# Designing a minibinder for a Bacteroidota redoxin domain-containing protein

The target is a redoxin domain-containing protein from Bacteroidota.

Target sequence: MKKYSLIIALLILSFTAFSQHNHQIDTVPAPATRFKSFPPVKLLMPDSSTYFTKDVLPKKTPVLLMVFHPSCEHCQAETENITKNIEKFKGIQIVMSTMVPLFEMKAFMEKYKLASYENIIVAQDYTFFLPPYFQFNNLPFLAFYNKKKKLVSTFGGSLPVDKIVAELRK

Starting binder sequence: RRIRRIFRRKFRLYIRLSRRLDRRLERLLGIGEDSTEEQEEKFMELLRKFRRRLARRIFRDDYYFFYFLA

Predicted complex (target, then binder):
Amino acid sequence: MKKYSLIIALLILSFTAFSQHNHQIDTVPAPATRFKSFPPVKLLMPDSSTYFTKDVLPKKTPVLLMVFHPSCEHCQAETENITKNIEKFKGIQIVMSTMVPLFEMKAFMEKYKLASYENIIVAQDYTFFLPPYFQFNNLPFLAFYNKKKKLVSTFGGSLPVDKIVAELRK
Amino acid sequence: RRIRRIFRRKFRLYIRLSRRLDRRLERLLGIGEDSTEEQEEKFMELLRKFRRRLARRIFRDDYYFFYFLA
């Protein structure tokens, strides 16, 4: 086989994985898995004037980072499951982020009464930081951070609440 | 459907260019298994800055197109 045939085969493998997961396959792990610290993201709060950064996270508290889209059915179901079982998230901080315009994010927050939960922060990823940082292609996307704010694992898709909580307690 | 196709192409481009940028920054800053906390902090600082710039160039003010990711 000629050298360029091997290059073509590598490109085909990239396209195959791209079709299954995301836009471009790269053997280098996503930044989130290599650095493991909570993302250095700056998310726009619903008031359109203040920002979430990791500095506001309570100490010694596991964090669920959930990336969602208001029109995503699995995101809607997961949000409903979280809110209906919010007592199981006692001592857990939930950070929900979406890249949609604030008015749609706020409509979603109103629908599920997300502002009424002390341990739920909802904020806009207005710079589109999170997708390439985690290299996800499915929503909801879940990232599990322990008490020391180190990444435990990620999951592309929805999970039962008990599995979410179990993952966060590792 | 027309808008969805345009946004998907822009999003794929953004992801591809972001991954290339990440790899270049990692090599330039010596990021790897033995990298220091200072190197990693600098990498994260630059990553955040360049991601913002790249997103603005590709999406400009068309945030509403993001609807079509889900």

Every structure and change in binding described here is predicted by computer, not measured.

## Contacts along the binder's helices

The first variant, Ser18Ala in binder helix 1, comes out level with the starting design in the prediction. Alanine rests against target Pro132 as serine did, suggesting that the hydroxyl is dispensable. The binder shifts, trading some contacts for others, and the starting design remains the current lead.

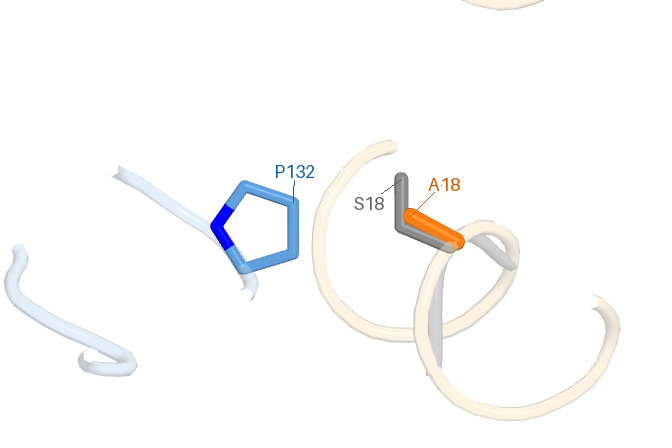
Ser18Ala beside target Pro132, with the old binder laid onto the new pose, the old side chain gray, the new one orange and target residues blue. Throughout, dashed lines are the polar contacts of just the one model drawn; the description keeps to bonds found in a majority of the models.

Pairing Leu13Met in helix 1 with Tyr67Glu in helix 3 leaves predicted binding essentially unchanged. Leu13 has no stable contact, whereas Tyr67 hydrogen bonds to target Glu104 and, through its backbone, to target His69. The variant cannot be placed reliably, so the fate of these bonds is unknown.

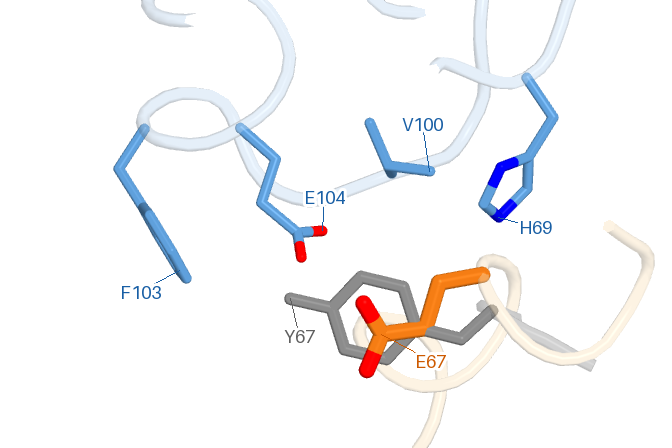
Tyr67Glu overlaid on the earlier pose, near target His69 and Glu104.

Phe11Gln with Leu47Phe is predicted to bind worse. In the current lead, Phe11 lies against target Pro131, and Leu47 in helix 2 meets target Phe129 and Tyr133. The new pose is uncertain, and either losing a ring at 11 or adding bulk at 47 could be responsible.

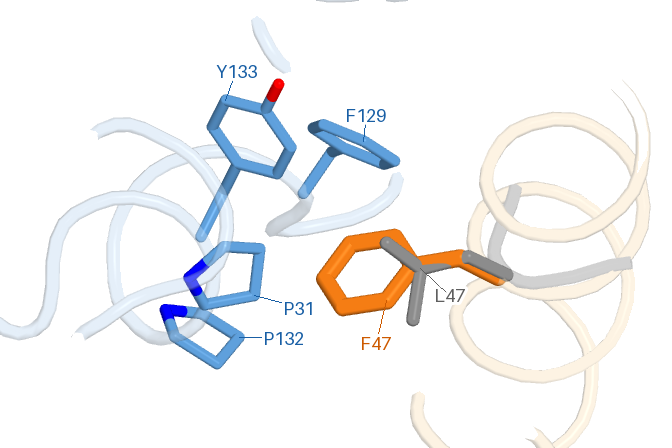
Leu47Phe overlaid on the earlier pose, among target Pro31, Phe129, Pro132 and Tyr133.

Ser18His comes out behind in the prediction. No dependable pose emerges, but since alanine is tolerated here, the larger imidazole ring may simply crowd target Pro132.

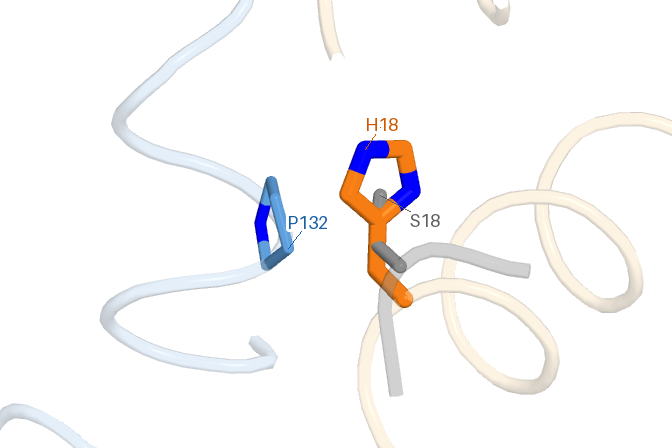
Ser18His beside target Pro132.

For Arg12Gln with Tyr67Ser, the prediction is about even. Arg12 has no consistent partner on the target, and the variant's placement is unresolved. Two very different substitutes for Tyr67 have now passed without penalty, hinting that its contact with target Glu104 contributes little.

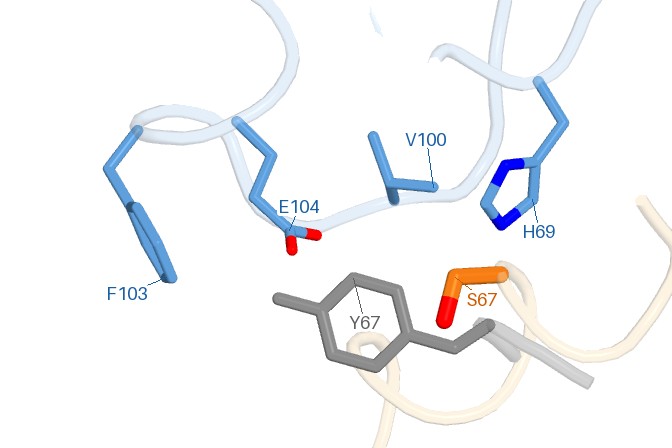
Tyr67Ser overlaid on the earlier pose, near target His69 and Glu104.

Tyr14Arg with Glu40Asp falls behind in the prediction. Tyr14 lies against target Phe128 and Pro132 and hydrogen bonds to the Phe128 backbone, while Glu40 touches target Phe35. Arginine may suit this nonpolar patch poorly, but with two replacements and no trustworthy pose, the cause stays open.

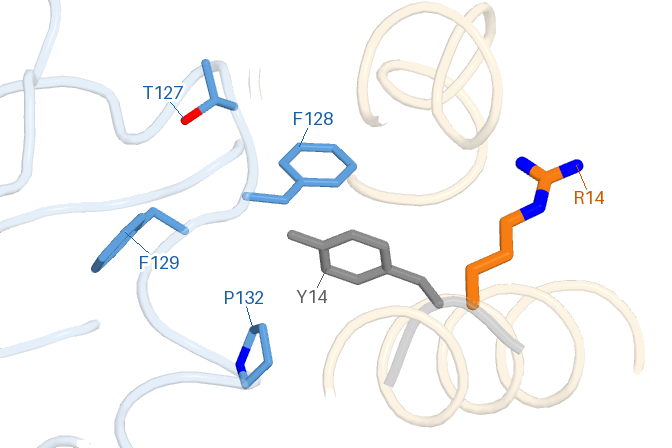
Tyr14Arg overlaid on the earlier pose, near target Phe128 and Pro132.

Reversing a charge with Arg23Glu makes no appreciable difference to predicted binding. Arg23 forms a salt bridge with target Asp26 and touches target Val28. Although the new pose is unclear, glutamate cannot keep that bridge, which therefore seems expendable.

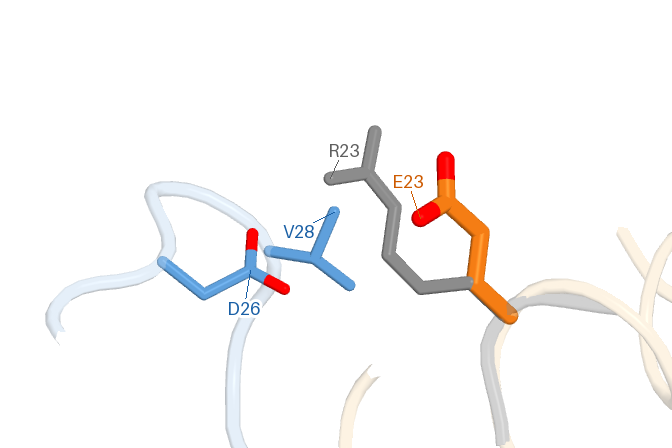
Arg23Glu overlaid on the earlier pose, near target Asp26 and Val28.

Leu47Ser is predicted to bind worse. Leucine offers a hydrocarbon surface to target Phe129 and Tyr133, which a short, polar serine would probably leave uncovered. It may also support the binder's own fold, and the uncertain pose cannot separate these explanations.

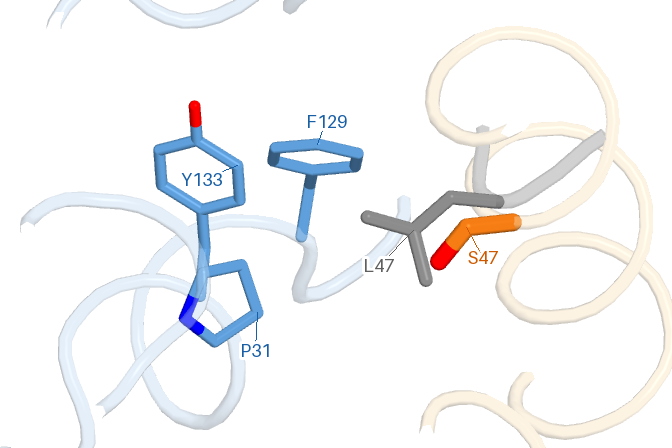
Leu47Ser overlaid on the earlier pose, near target Pro31, Phe129 and Tyr133.

## The face toward target Asp26 and Pro31

Arg12Ser with Arg19Lys ties with the current lead in the prediction. Unlike the unengaged Arg12, Arg19 touches target Gln135 and holds target Asp26 through a salt bridge and a hydrogen bond to its backbone. Lysine preserves the positive charge, though its contacts cannot be established.

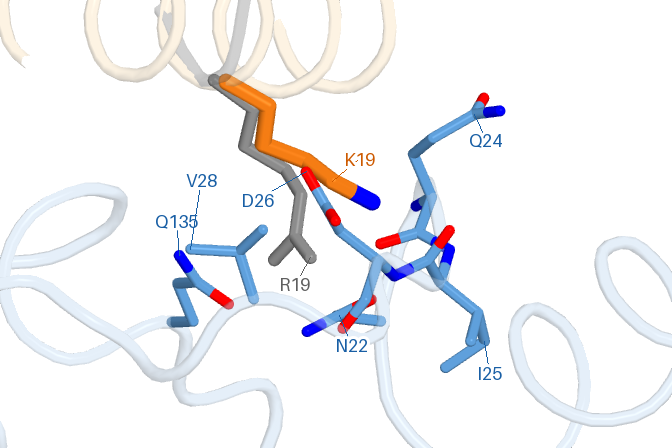
Arg19Lys overlaid on the earlier pose, near target Asp26 and Gln135.

With Asp22Thr, the binder is predicted to bind worse. Asp22 only grazes target Pro31, and the variant has no settled pose, so the contacts do not explain the loss.

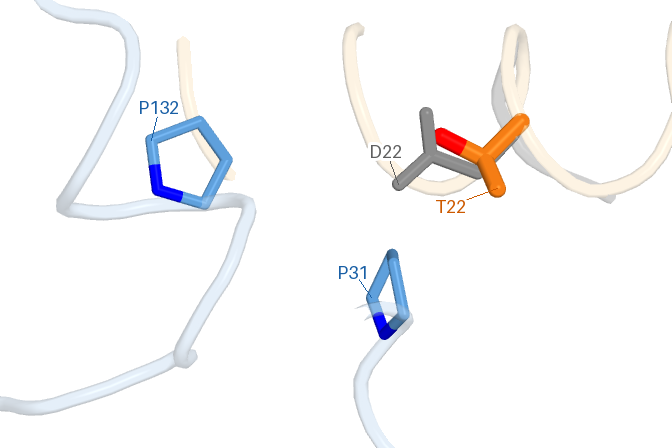
Asp22Thr overlaid on the earlier pose, near target Pro31 and Pro132.

Arg19Lys alone is neutral in the prediction. Its pose is again uncertain, but arginine's guanidinium group appears unnecessary beside target Asp26 at this stage. None of the replacements so far is carried forward.

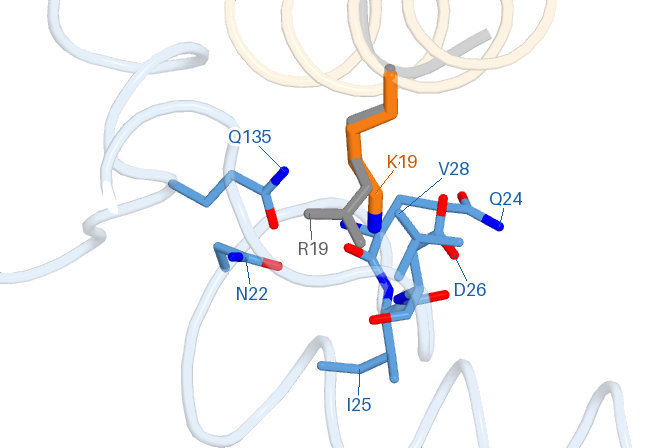
Arg19Lys alone, overlaid on the earlier pose near target Asp26, Val28 and Gln135.

## Around the target's aromatic and proline patch

Phe11Tyr with Arg51Tyr comes out far ahead in the prediction and becomes the current lead. Tyr11 keeps the contact with target Pro131 and adds a hydrogen bond to the backbone of target Phe136. In helix 2, Tyr51 gives up arginine's hydrogen bond to the target Phe129 backbone but still packs against Phe129 and Pro132.

Tyrosine plausibly suits both sites, since its ring can lie against proline or phenylalanine while its hydroxyl remains available for bonding. Binder Ile15 also gains contact with target Gln135. Neither replacement is tested alone, so the credit belongs to the pair.

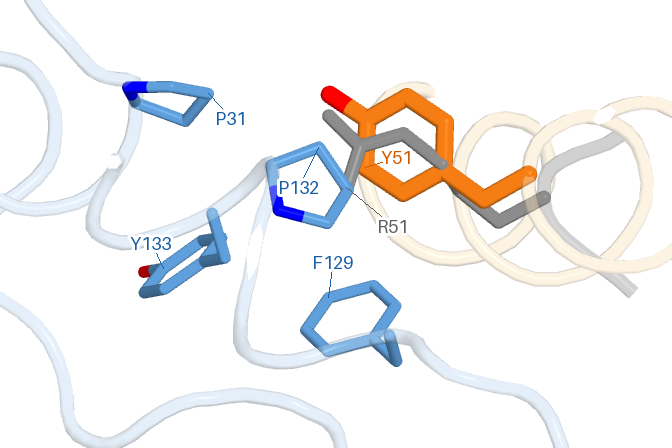
Arg51Tyr among target Pro31, Phe129, Pro132 and Tyr133.

Adding Leu47Met and Arg52Lys leaves the prediction about where it was, and neither is kept. Leu47 has no persistent contact in the current lead, whereas methionine reaches target Phe129, and Lys52 touches target Thr127 as arginine did. Both replacements preserve the general chemistry, and gains elsewhere may be offset by losses, including binder Glu41's salt bridge with target Lys54.

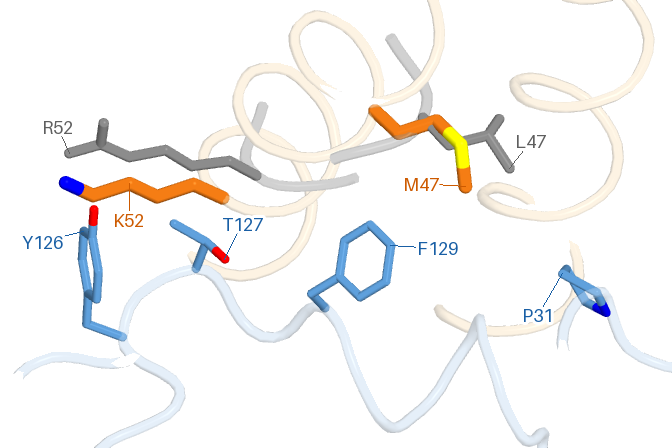
Leu47Met and Arg52Lys near target Thr127 and Phe129.

Tyr14Asp is predicted to bind far worse. The variant yields no credible pose, but aspartate lacks the ring that covers target Phe128 and Pro132 and is probably too short to reach the Phe128 backbone. Together with the earlier arginine variant, this suggests that a charged side chain is a poor substitute here.

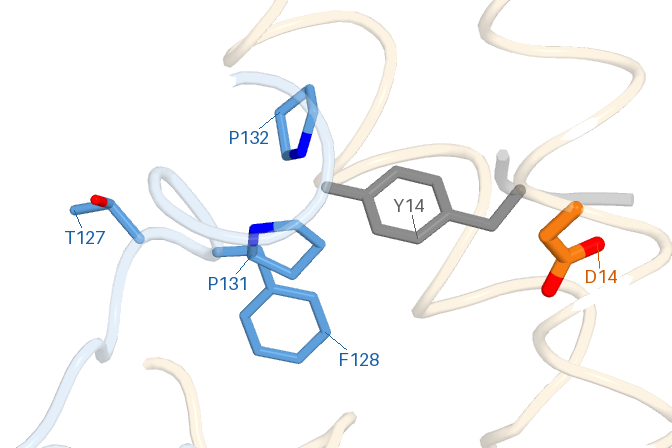
Tyr14Asp overlaid on the earlier pose, near target Phe128, Pro131 and Pro132.

Ile31Lys with Tyr63Gln trails the current lead in the prediction. Neither isoleucine nor lysine at loop position 31 holds the target consistently. In helix 3, Tyr63 packs against target Pro101, which glutamine only brushes. The lost ring is a plausible cause, but the loop replacement may also matter, and contacts with target Asp26, Phe35 and Lys54 disappear too.

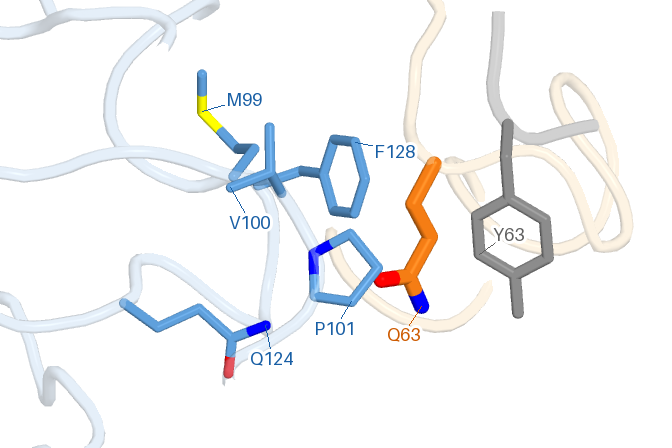
Tyr63Gln near target Pro101 and Phe128, with the old binder laid onto the new pose.

Arg52Pro comes out far ahead in the prediction and becomes the current lead. Proline touches target Thr127, as arginine and lysine did, so the local contact does not explain the gain. The binder shifts: its Arg19 now hydrogen bonds to target Gln135, its Arg20 meets target Phe18, and its Gly32 backbone bonds to target Arg34. Meanwhile, binder Arg48 loses its hydrogen bond to the target Pro40 backbone. Proline lacks a backbone amide hydrogen and often bends helices, so it may reshape helix 2 and reseat the binder.

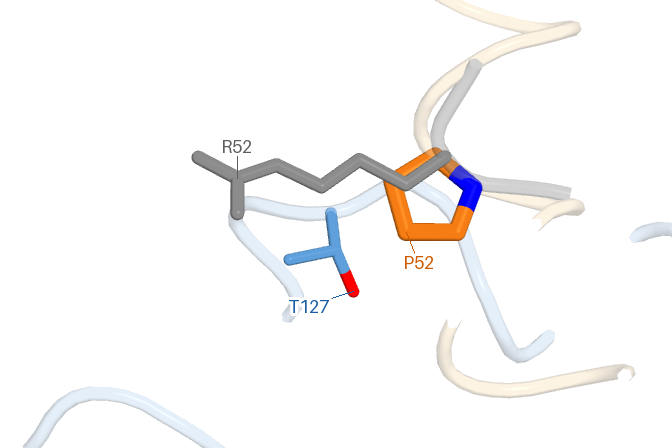
Arg52Pro beside target Thr127, with the old binder laid onto the new pose.

## What the target wants from a binder

The best design carries Phe11Tyr, Arg51Tyr and Arg52Pro. It is predicted to bind far better than the starting design, with a confidently modelled interface.

Final binder sequence: RRIRRIFRRKYRLYIRLSRRLDRRLERLLGIGEDSTEEQEEKFMELLRKFYPRLARRIFRDDYYFFYFLA

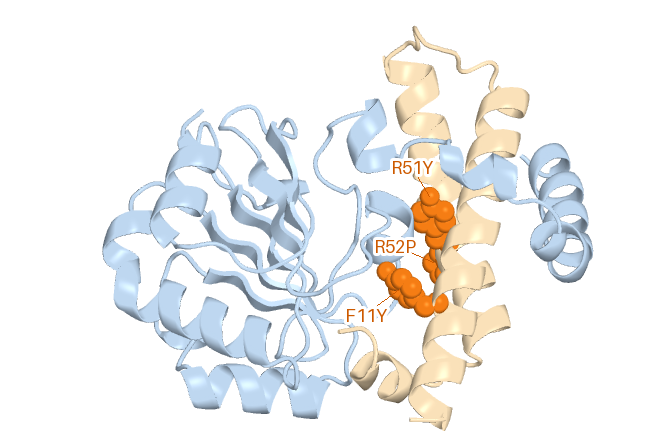
The final complex, with the target pale blue, the binder pale orange and the side chains that differ from the start shown as orange spheres.

The predictions favor aromatic coverage of the target's Phe128, Phe129, Pro131 and Pro132. Binder Tyr14 has the clearest support, followed by Tyr11 and Tyr51 as a pair, and Tyr11 and Tyr14 also hydrogen bond to the target backbone. Around them, the preference is for a small residue at binder position 18, leucine or methionine at 47, proline at 52 and, less certainly, tyrosine at 63. Binder Ile15, Phe43, Met44, Phe59 and Phe66 add nonpolar packing but are untested.

The modelled outcomes argue against charge at binder position 14, histidine at 18, serine at 47 and threonine at 22. Positions 12, 23 and 67 appear permissive, and 19 accepts lysine, though these replacements were tried only on the starting design and gave uncertain poses.